Client: The target is HxsC, the bacterial His-Xaa-Ser system radical SAM maturase: MGAKGSFYETLQGLHNLALLGQPVGLRTILHALTIKRLTQYAAFVYQNLPFVFQVAFMGMETRGLASKNLAQLWVDPYDYQEQLAHAVLFLARRLVPVSIYNHQLCLLPRELWPYARKSITDWKQSYPPACETCTQREACGGVFGTGEKHSAFLHPIP

The starting minibinder is: SLSSEQLKLLVKTFKSSNEDNDYFSEFYGGYDFEEYIDPYTGEKGYYFPFFFGDVLFFVYVRV

Modelled complex:
């Protein structure tokens, strides 16, 4: 069984889960490898897996990764805003439920704000001093205070 | 919906297909795939990482 055969068996399995009424969702982490493929991924999901209850795009957490992996994977959210917007809106316009997790509102185009979600887990969130004047502070999940890396472009929303 | 045993078999199958992948092990480490409480919804489920080309995505099967 080659890699292509294994992939098609996985797709058939997901379709069978959907036929049996089992809720199936998809999630991806936004990093250097996924960012360059977001449009292709969104199209693939719509064409092959339109039955999913959710597609979630998740900001990359830097906790728990080796230094080597962080250097290879980290992309500042400021630098992928357009790619993320294209993928999210592609799915949303086609009525595929989509969410954005673990992401600061000041680093999203405003049209994406309806899809952003805060964690329901009461995590210790950190708000840099600039966030004290942010009008969206209450809706924003902030940053994790123990994380090693954050966007260089965090800023208050007027 | 699937039985608990059917879900465990599905999880085991996906874990087997990824266990010997050096790229996967180096970049993502070991995942606990047996049980997952979603920090965004509070719902229980199982998830399975795998690669499609260079895109890693997770299938999440909600209980």
């Amino acid at each position: 069984m080659g890699a292509k055969g294994s992939f098609y068996e996985t797709l058939q399995g997901l379709h069978n889960l959907a036929l049996l009424g089992q809720p199936v969702g998809l999630r991806t982490i936004l990093h250097a490898l996924t960012i360059k493929r977001l449009t292709q991924y969104a199209a693939f999901v719509y064409q092959n897996l339109p039955f999913v209850f959710q597609v979630a795009f998740m900001g990359m957490e830097t906790r728990g990764l080796a230094s080597k992996n962080l250097a290879q994977l980290w992309v500042d959210p400021y630098d992928y805003q357009e790619q993320l917007a294209h993928a999210v809106l592609f799915l949303a316009r086609r009525l595929v439920p989509v969410s954005i997790y673990n992401h600061q509102l000041c680093l999203l185009p405003r049209e994406l704000w309806p899809y952003a979600r805060k964690s329901i887990t009461d995590w210790k969130q950190s708000y840099p001093p600039a966030c004290e004047t942010c009008t969206q502070r209450e809706a924003c999940g902030g940053v994790f205070g123990t994380g090693e890396k954050h966007s260089a472009f965090l800023h208050p929303i007027p | 919906s699937l039985s608990s045993e059917q879900l465990k078999l599905l999880v085991k199958t996906f874990k087997s297909s990824n266990e010997d992948n050096d790229y996967f092990s180096e970049f993502y480490g070991g995942y606990d795939f047996e049980e997952y409480i979603d920090p965004y919804t509070g719902e229980k489920g199982y998830y399975f990482p795998f690669f499609f080309g260079d895109v890693l995505f997770f299938v999440y099967v909600r209980v």

Consultant: Every structure and binding effect discussed here comes from computation, with nothing measured.

Client: What happens with aspartate in place of Ser17, in the binder's first helix?

Consultant: Predicted affinity is essentially unchanged. Neither version settles into a reliable position on the target, so the starting sequence remains the incumbent, the design to beat.

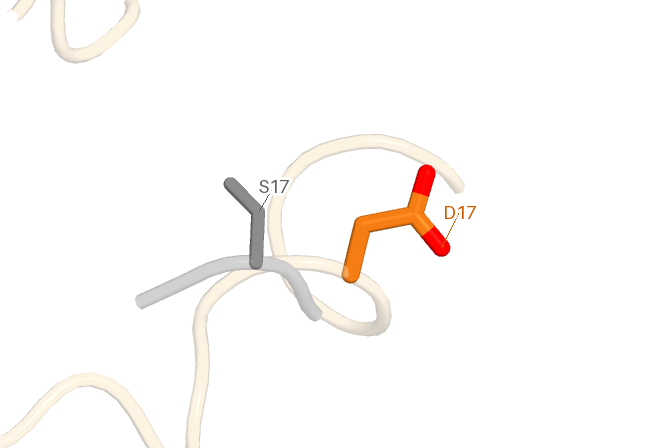
Aspartate in place of Ser17, with no target residue near enough to draw; close-ups show old side chains gray, new ones orange and target residues blue. Throughout, dashed lines are the polar contacts of just the one model drawn; some don't hold up in repeat predictions, and the text doesn't count them.

Client: And leucine in place of the binder's loop residue Phe52?

Consultant: The mutation is predicted to be tolerated, but is not kept. The binding mode is uncertain with or without the ring, so this says little about its value.

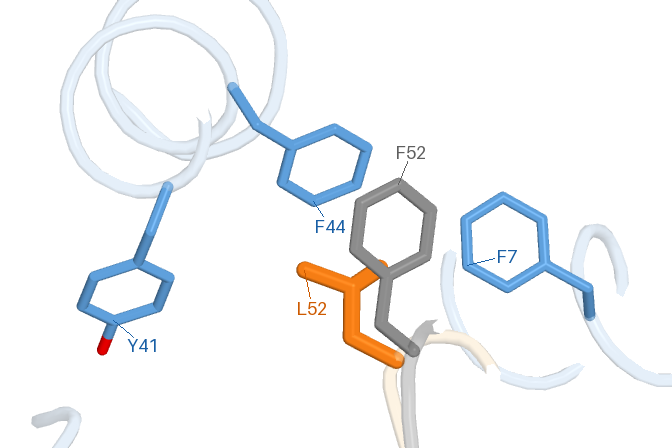
Leucine in place of Phe52, with target Phe7, Tyr41 and Phe44.

Client: What about leucine in place of Val63, the binder's last residue?

Consultant: The modelled interaction stays about level. A longer greasy side chain at the tail leaves the placement unresolved, and valine stays.

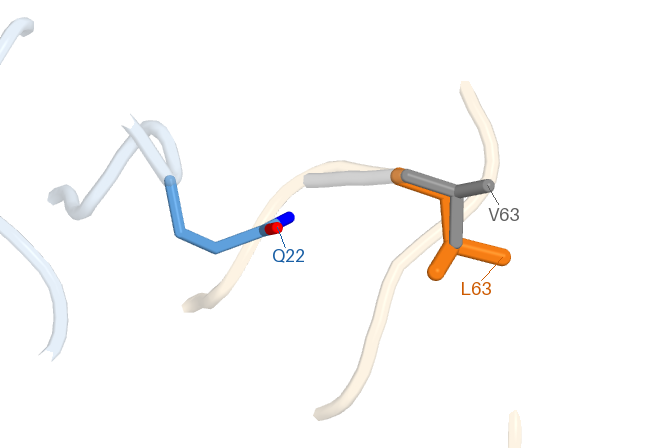
Leucine in place of Val63, with target Gln22.

Client: Does lysine in place of Glu26 matter?

Consultant: Hardly, as predicted affinity is similar. Reversing this binder loop's charge yields no dependable complex, and the incumbent stands.

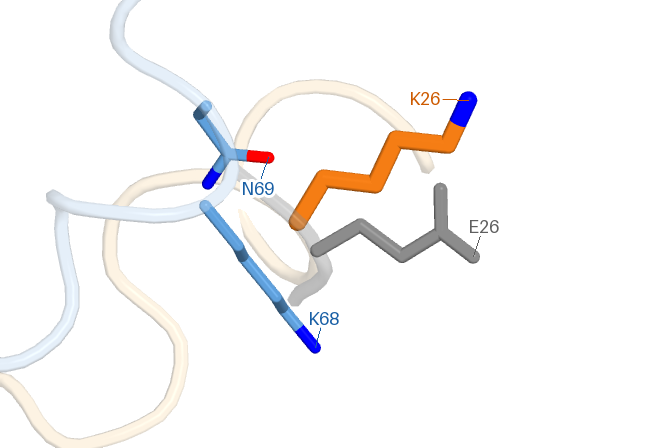
Lysine in place of Glu26, with target Lys68 and Asn69.

Client: How does tyrosine in place of Phe14 fare, in the binder's first helix?

Consultant: It is predicted to be neutral and is set aside. The ring gains a hydroxyl, but where the binder sits remains unclear.

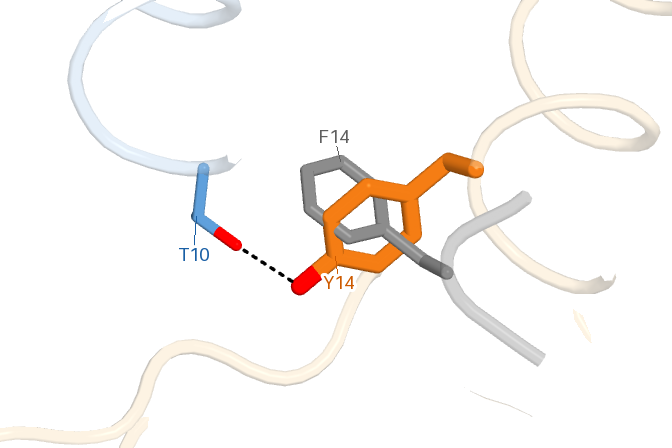
Tyrosine in place of Phe14, with target Thr10.

Client: And tryptophan in place of Phe52?

Consultant: Predicted affinity hardly moves. The larger ring does no more than leucine to settle the binder, so phenylalanine stays.

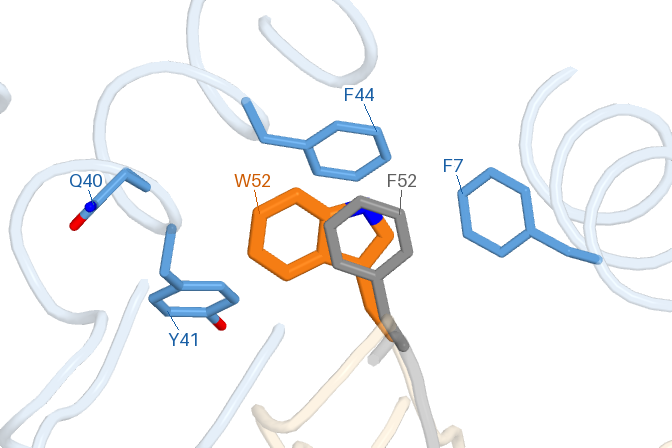
Tryptophan in place of Phe52, with target Phe7, Gln40, Tyr41 and Phe44.

Client: What does histidine in place of Tyr40 do?

Consultant: It is predicted to be tolerated, without displacing the incumbent. A smaller, more polar ring in this binder loop still gives no trustworthy contacts to interpret.

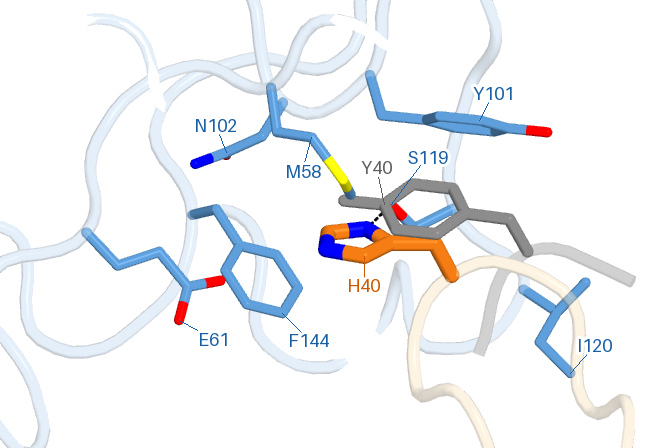
Histidine in place of Tyr40, with target residues including Met58, Tyr101, Asn102 and Ser119.

Client: How about glutamate in place of the binder's loop residue Asp54?

Consultant: The modelled interaction is much the same. Extending the negative charge by one carbon leaves the arrangement in doubt, and aspartate is retained.

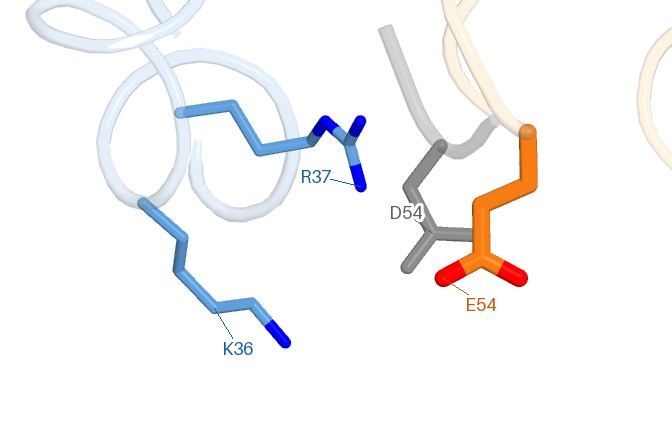
Glutamate in place of Asp54, with target Lys36 and Arg37.

Client: And glutamate in place of Gly53, in the same loop?

Consultant: Predicted affinity is higher, and this design becomes the incumbent. The binder now takes a well-defined position, with Glu53 forming a salt bridge to target Arg37 and hydrogen bonding to it through the backbone. Glycine has no side chain to offer that positive charge. Replacing it may also restrain the loop, so both charge and stiffness could contribute.

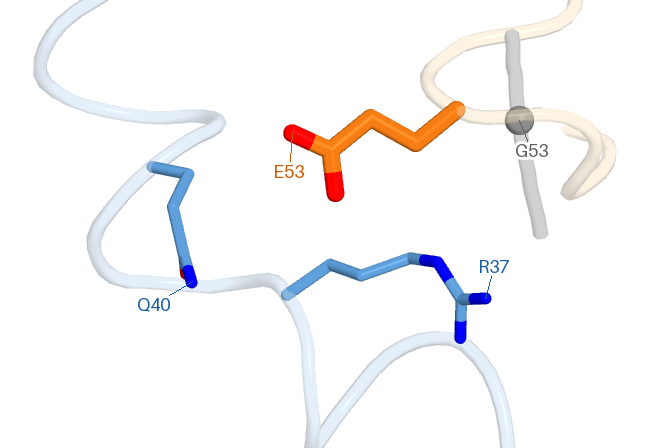
Glutamate in place of Gly53, with target Arg37 and Gln40.

Client: What comes of tryptophan in place of Val55, further along that loop?

Consultant: The modelled interaction gets weaker, so valine stays. It nestles against target Leu33, Thr34 and Arg37, whereas with tryptophan the binder loses its defined position. The bulky ring probably cannot fit against that helix.

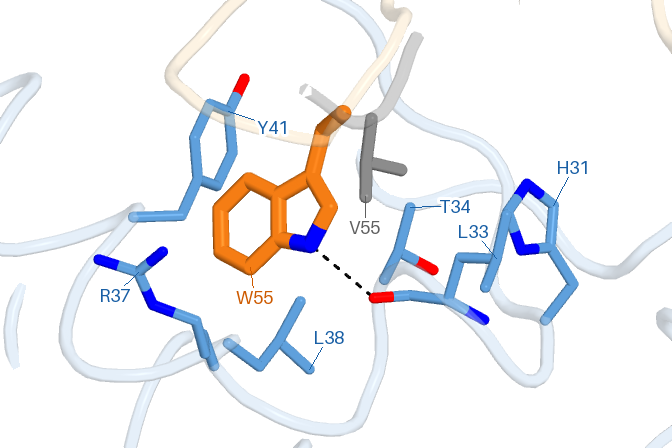
Tryptophan in place of Val55, with target residues including Leu33, Thr34 and Arg37.

Client: And glutamate in place of the binder's loop residue Phe50?

Consultant: That mutation is predicted to be damaging and is dropped. Phenylalanine lies against target Phe7, Thr10 and Leu11, and with glutamate no reliable complex emerges. Burying a charge on this largely hydrophobic patch would be costly, which likely compounds the loss of the ring.

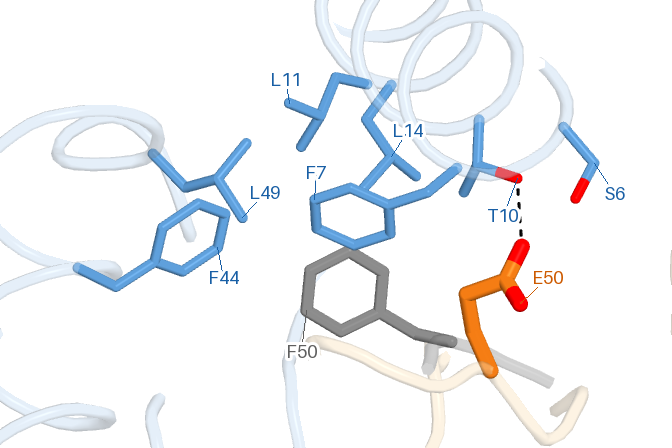
Glutamate in place of Phe50, with target residues including Phe7, Thr10, Leu11 and Phe44.

Client: What does leucine in place of Phe52 do in the present incumbent?

Consultant: Here predicted affinity is lower, so it is rejected. Phe52 rests on target Gln40, Tyr41 and Phe44, and leucine leaves the binder's placement uncertain again. A flat ring presumably suits those aromatic neighbours better than a branched chain. The same mutation probably looked harmless earlier because there was no settled interface to disrupt.

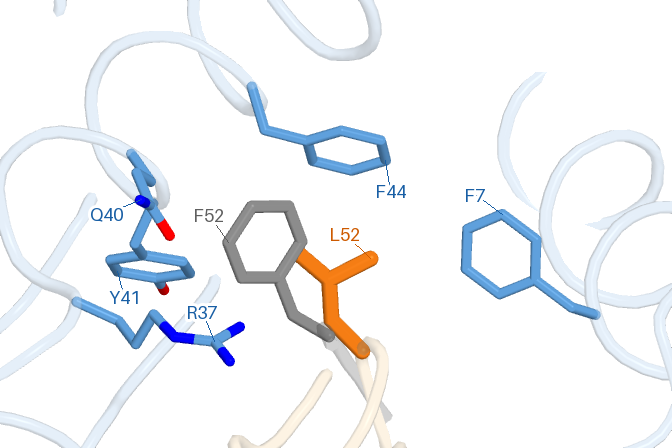
Leucine in place of Phe52, with target Phe7, Arg37, Gln40, Tyr41 and Phe44.

Client: What about leucine in place of Asn18, in the binder's first helix?

Consultant: It is predicted to be tolerated, with no clear gain, and the incumbent holds. Asparagine has no consistent partner, and leucine only grazes target Met1. Binder Leu2 picks up target Leu17 and binder Phe51 meets target Met1, but these additions bring no evident benefit.

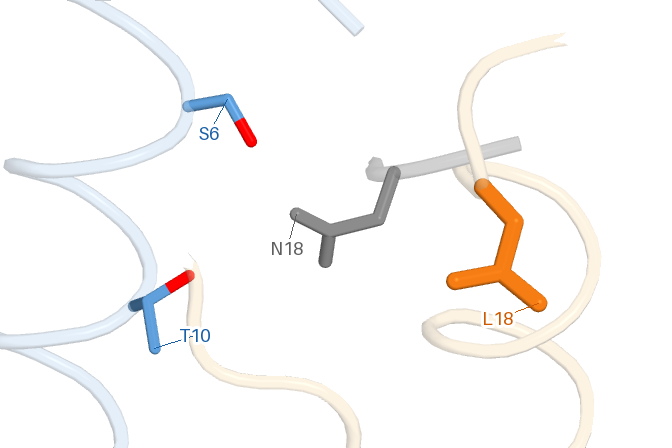
Leucine in place of Asn18, with target Ser6 and Thr10.

Client: And arginine in place of the binder's loop residue Phe58?

Consultant: The modelled interaction gets stronger, making this the new incumbent. The backbone-to-backbone hydrogen bond with target Arg27 survives, although the ring's packing against that residue goes. Elsewhere, binder Phe50 reaches target Phe44, while binder Glu53 and Phe57 press against target Arg37. The new side chain has no partner of its own, so the benefit may come from the surrounding loop seating better.

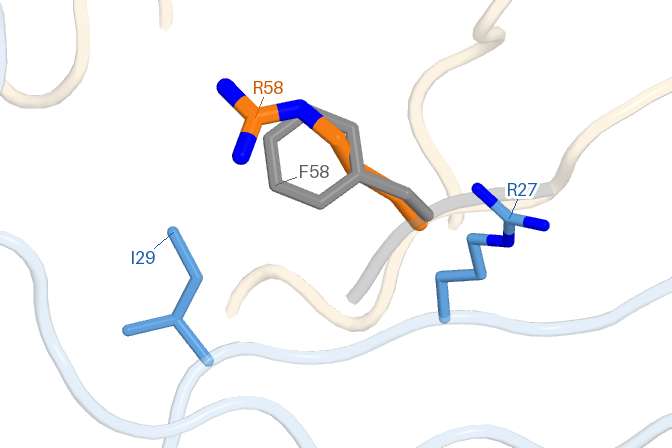
Arginine in place of Phe58, with target Arg27 and Ile29.

Client: How does tryptophan in place of Phe14 do?

Consultant: It is predicted to be advantageous and is carried forward. Phenylalanine only brushes target Thr10, while tryptophan lies firmly against it. Binder Phe50 also gains contact with Thr10 and gives up target Leu11. The broader ring plausibly closes a gap between the two helices. Tyrosine made no difference here, but that was before the binder had a defined position.

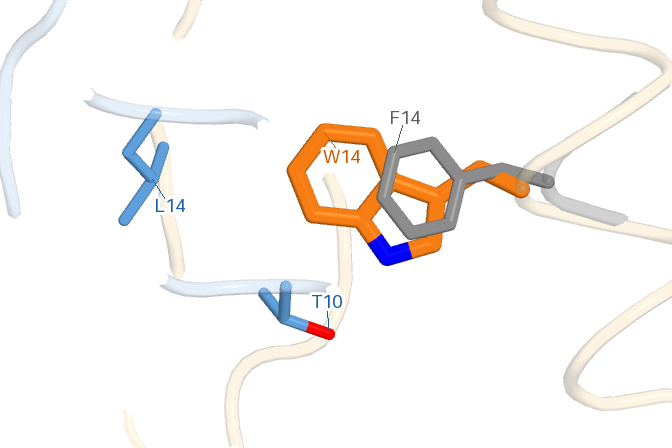
Tryptophan in place of Phe14, with target Thr10 and Leu14.

Client: And serine in place of Phe52?

Consultant: Predicted affinity is far lower, and the incumbent is retained. Serine touches target Phe7 instead of Gln40, Tyr41 and Phe44. The binder also loses the packing of Trp14 on target Thr10 and of Leu2 on target Leu17, along with the Glu53 backbone hydrogen bond to target Arg37. New contacts with target Leu11, Leu26 and Thr28 do not compensate. Together with leucine, this suggests that an aromatic ring here steadies the wider interface.

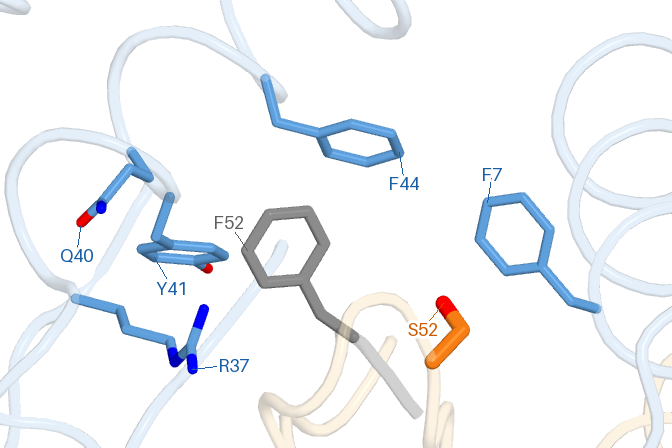
Serine in place of Phe52, with target Phe7, Arg37, Gln40, Tyr41 and Phe44.

Client: What happens with alanine in place of Val59, in the binder's third strand?

Consultant: The modelled interaction weakens, so valine is kept. Both residues touch target Leu14, but alanine probably fills the space less well. The binder seems to shift, gaining contacts along target Leu26, Arg27 and Thr28. Meanwhile its Tyr47 loses a hydrogen bond to target Arg27, and its Leu2 leaves target Leu17.

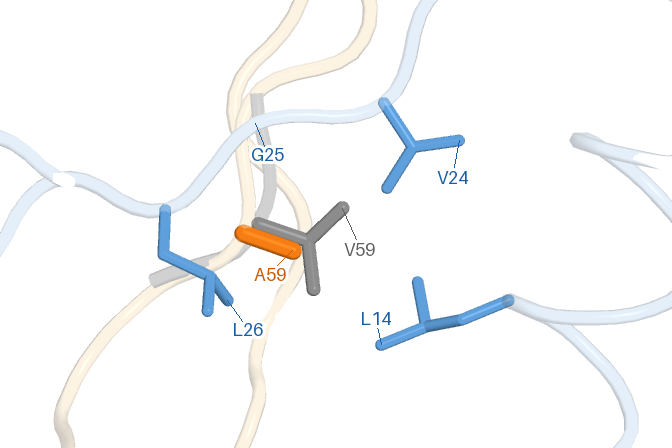
Alanine in place of Val59, with target Leu14, Val24, Gly25 and Leu26.

Client: And lysine in place of Ser16, in the binder's first helix?

Consultant: Predicted affinity is higher, and the mutation is adopted. Neither residue makes lasting contact with the target, so local contacts do not explain the result. Further off, binder Phe24 now meets target Leu65, and binder Tyr28 packs against target Met58 and hydrogen bonds to target Asn102. Lysine favors helices more than serine does, so an indirect effect on the fold is possible.

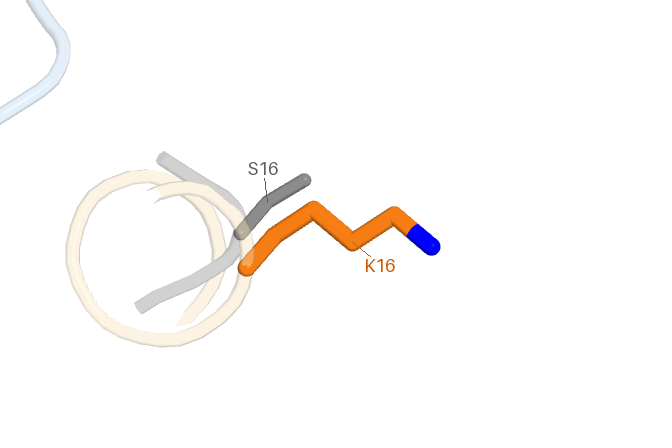
Lysine in place of Ser16, with no target residue near enough to draw.

Client: Which design is best overall?

Consultant: That last one, which combines Trp14, Lys16, Glu53 and Arg58. Its predicted affinity is far higher than the starting design's, and its interface is modelled with confidence. The sequence is: SLSSEQLKLLVKTWKKSNEDNDYFSEFYGGYDFEEYIDPYTGEKGYYFPFFFEDVLFRVYVRV

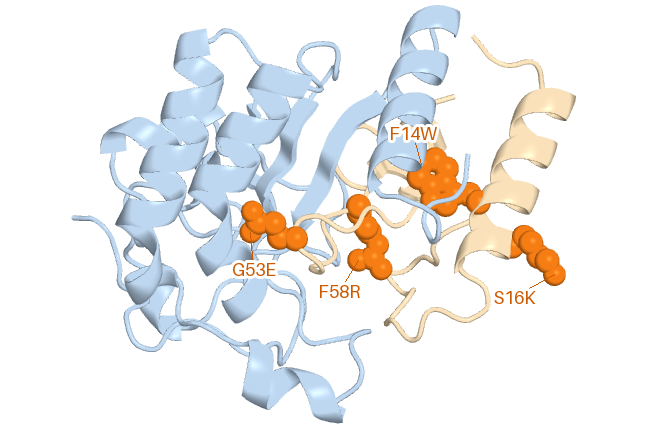
The final complex, with the target pale blue, the binder pale orange and side chains that differ from the start as orange spheres.

Client: What does this target want from a binder?

Consultant: The predictions favor aromatic rings against its helices: binder Phe50 on target Phe7, Thr10 and Phe44, binder Phe52 on target Gln40, Tyr41 and Phe44, and binder Trp14 on target Met1 and Thr10. They also favor an acidic residue at binder position 53 to pair with target Arg37, and valine-sized hydrophobic groups at 55 and 59, facing target Leu33 and Leu14 respectively. Arginine at 58 and lysine at 16 are preferred too, apparently for indirect reasons.

In the final model, binder Arg58, Tyr60 and Arg62 make backbone hydrogen bonds with target Arg27, Gly25 and Pro23, and binder Asp38 forms a salt bridge with target Arg27. Binder Phe57 covers target Thr34 and Tyr41, while binder Tyr28 and Tyr40 engage the region around target Asn102, though no mutation establishes how much these contacts contribute.

The predictions argue against a negative charge at binder position 50, losing the ring at 52, a bulky residue at 55 and trimming 59 to alanine.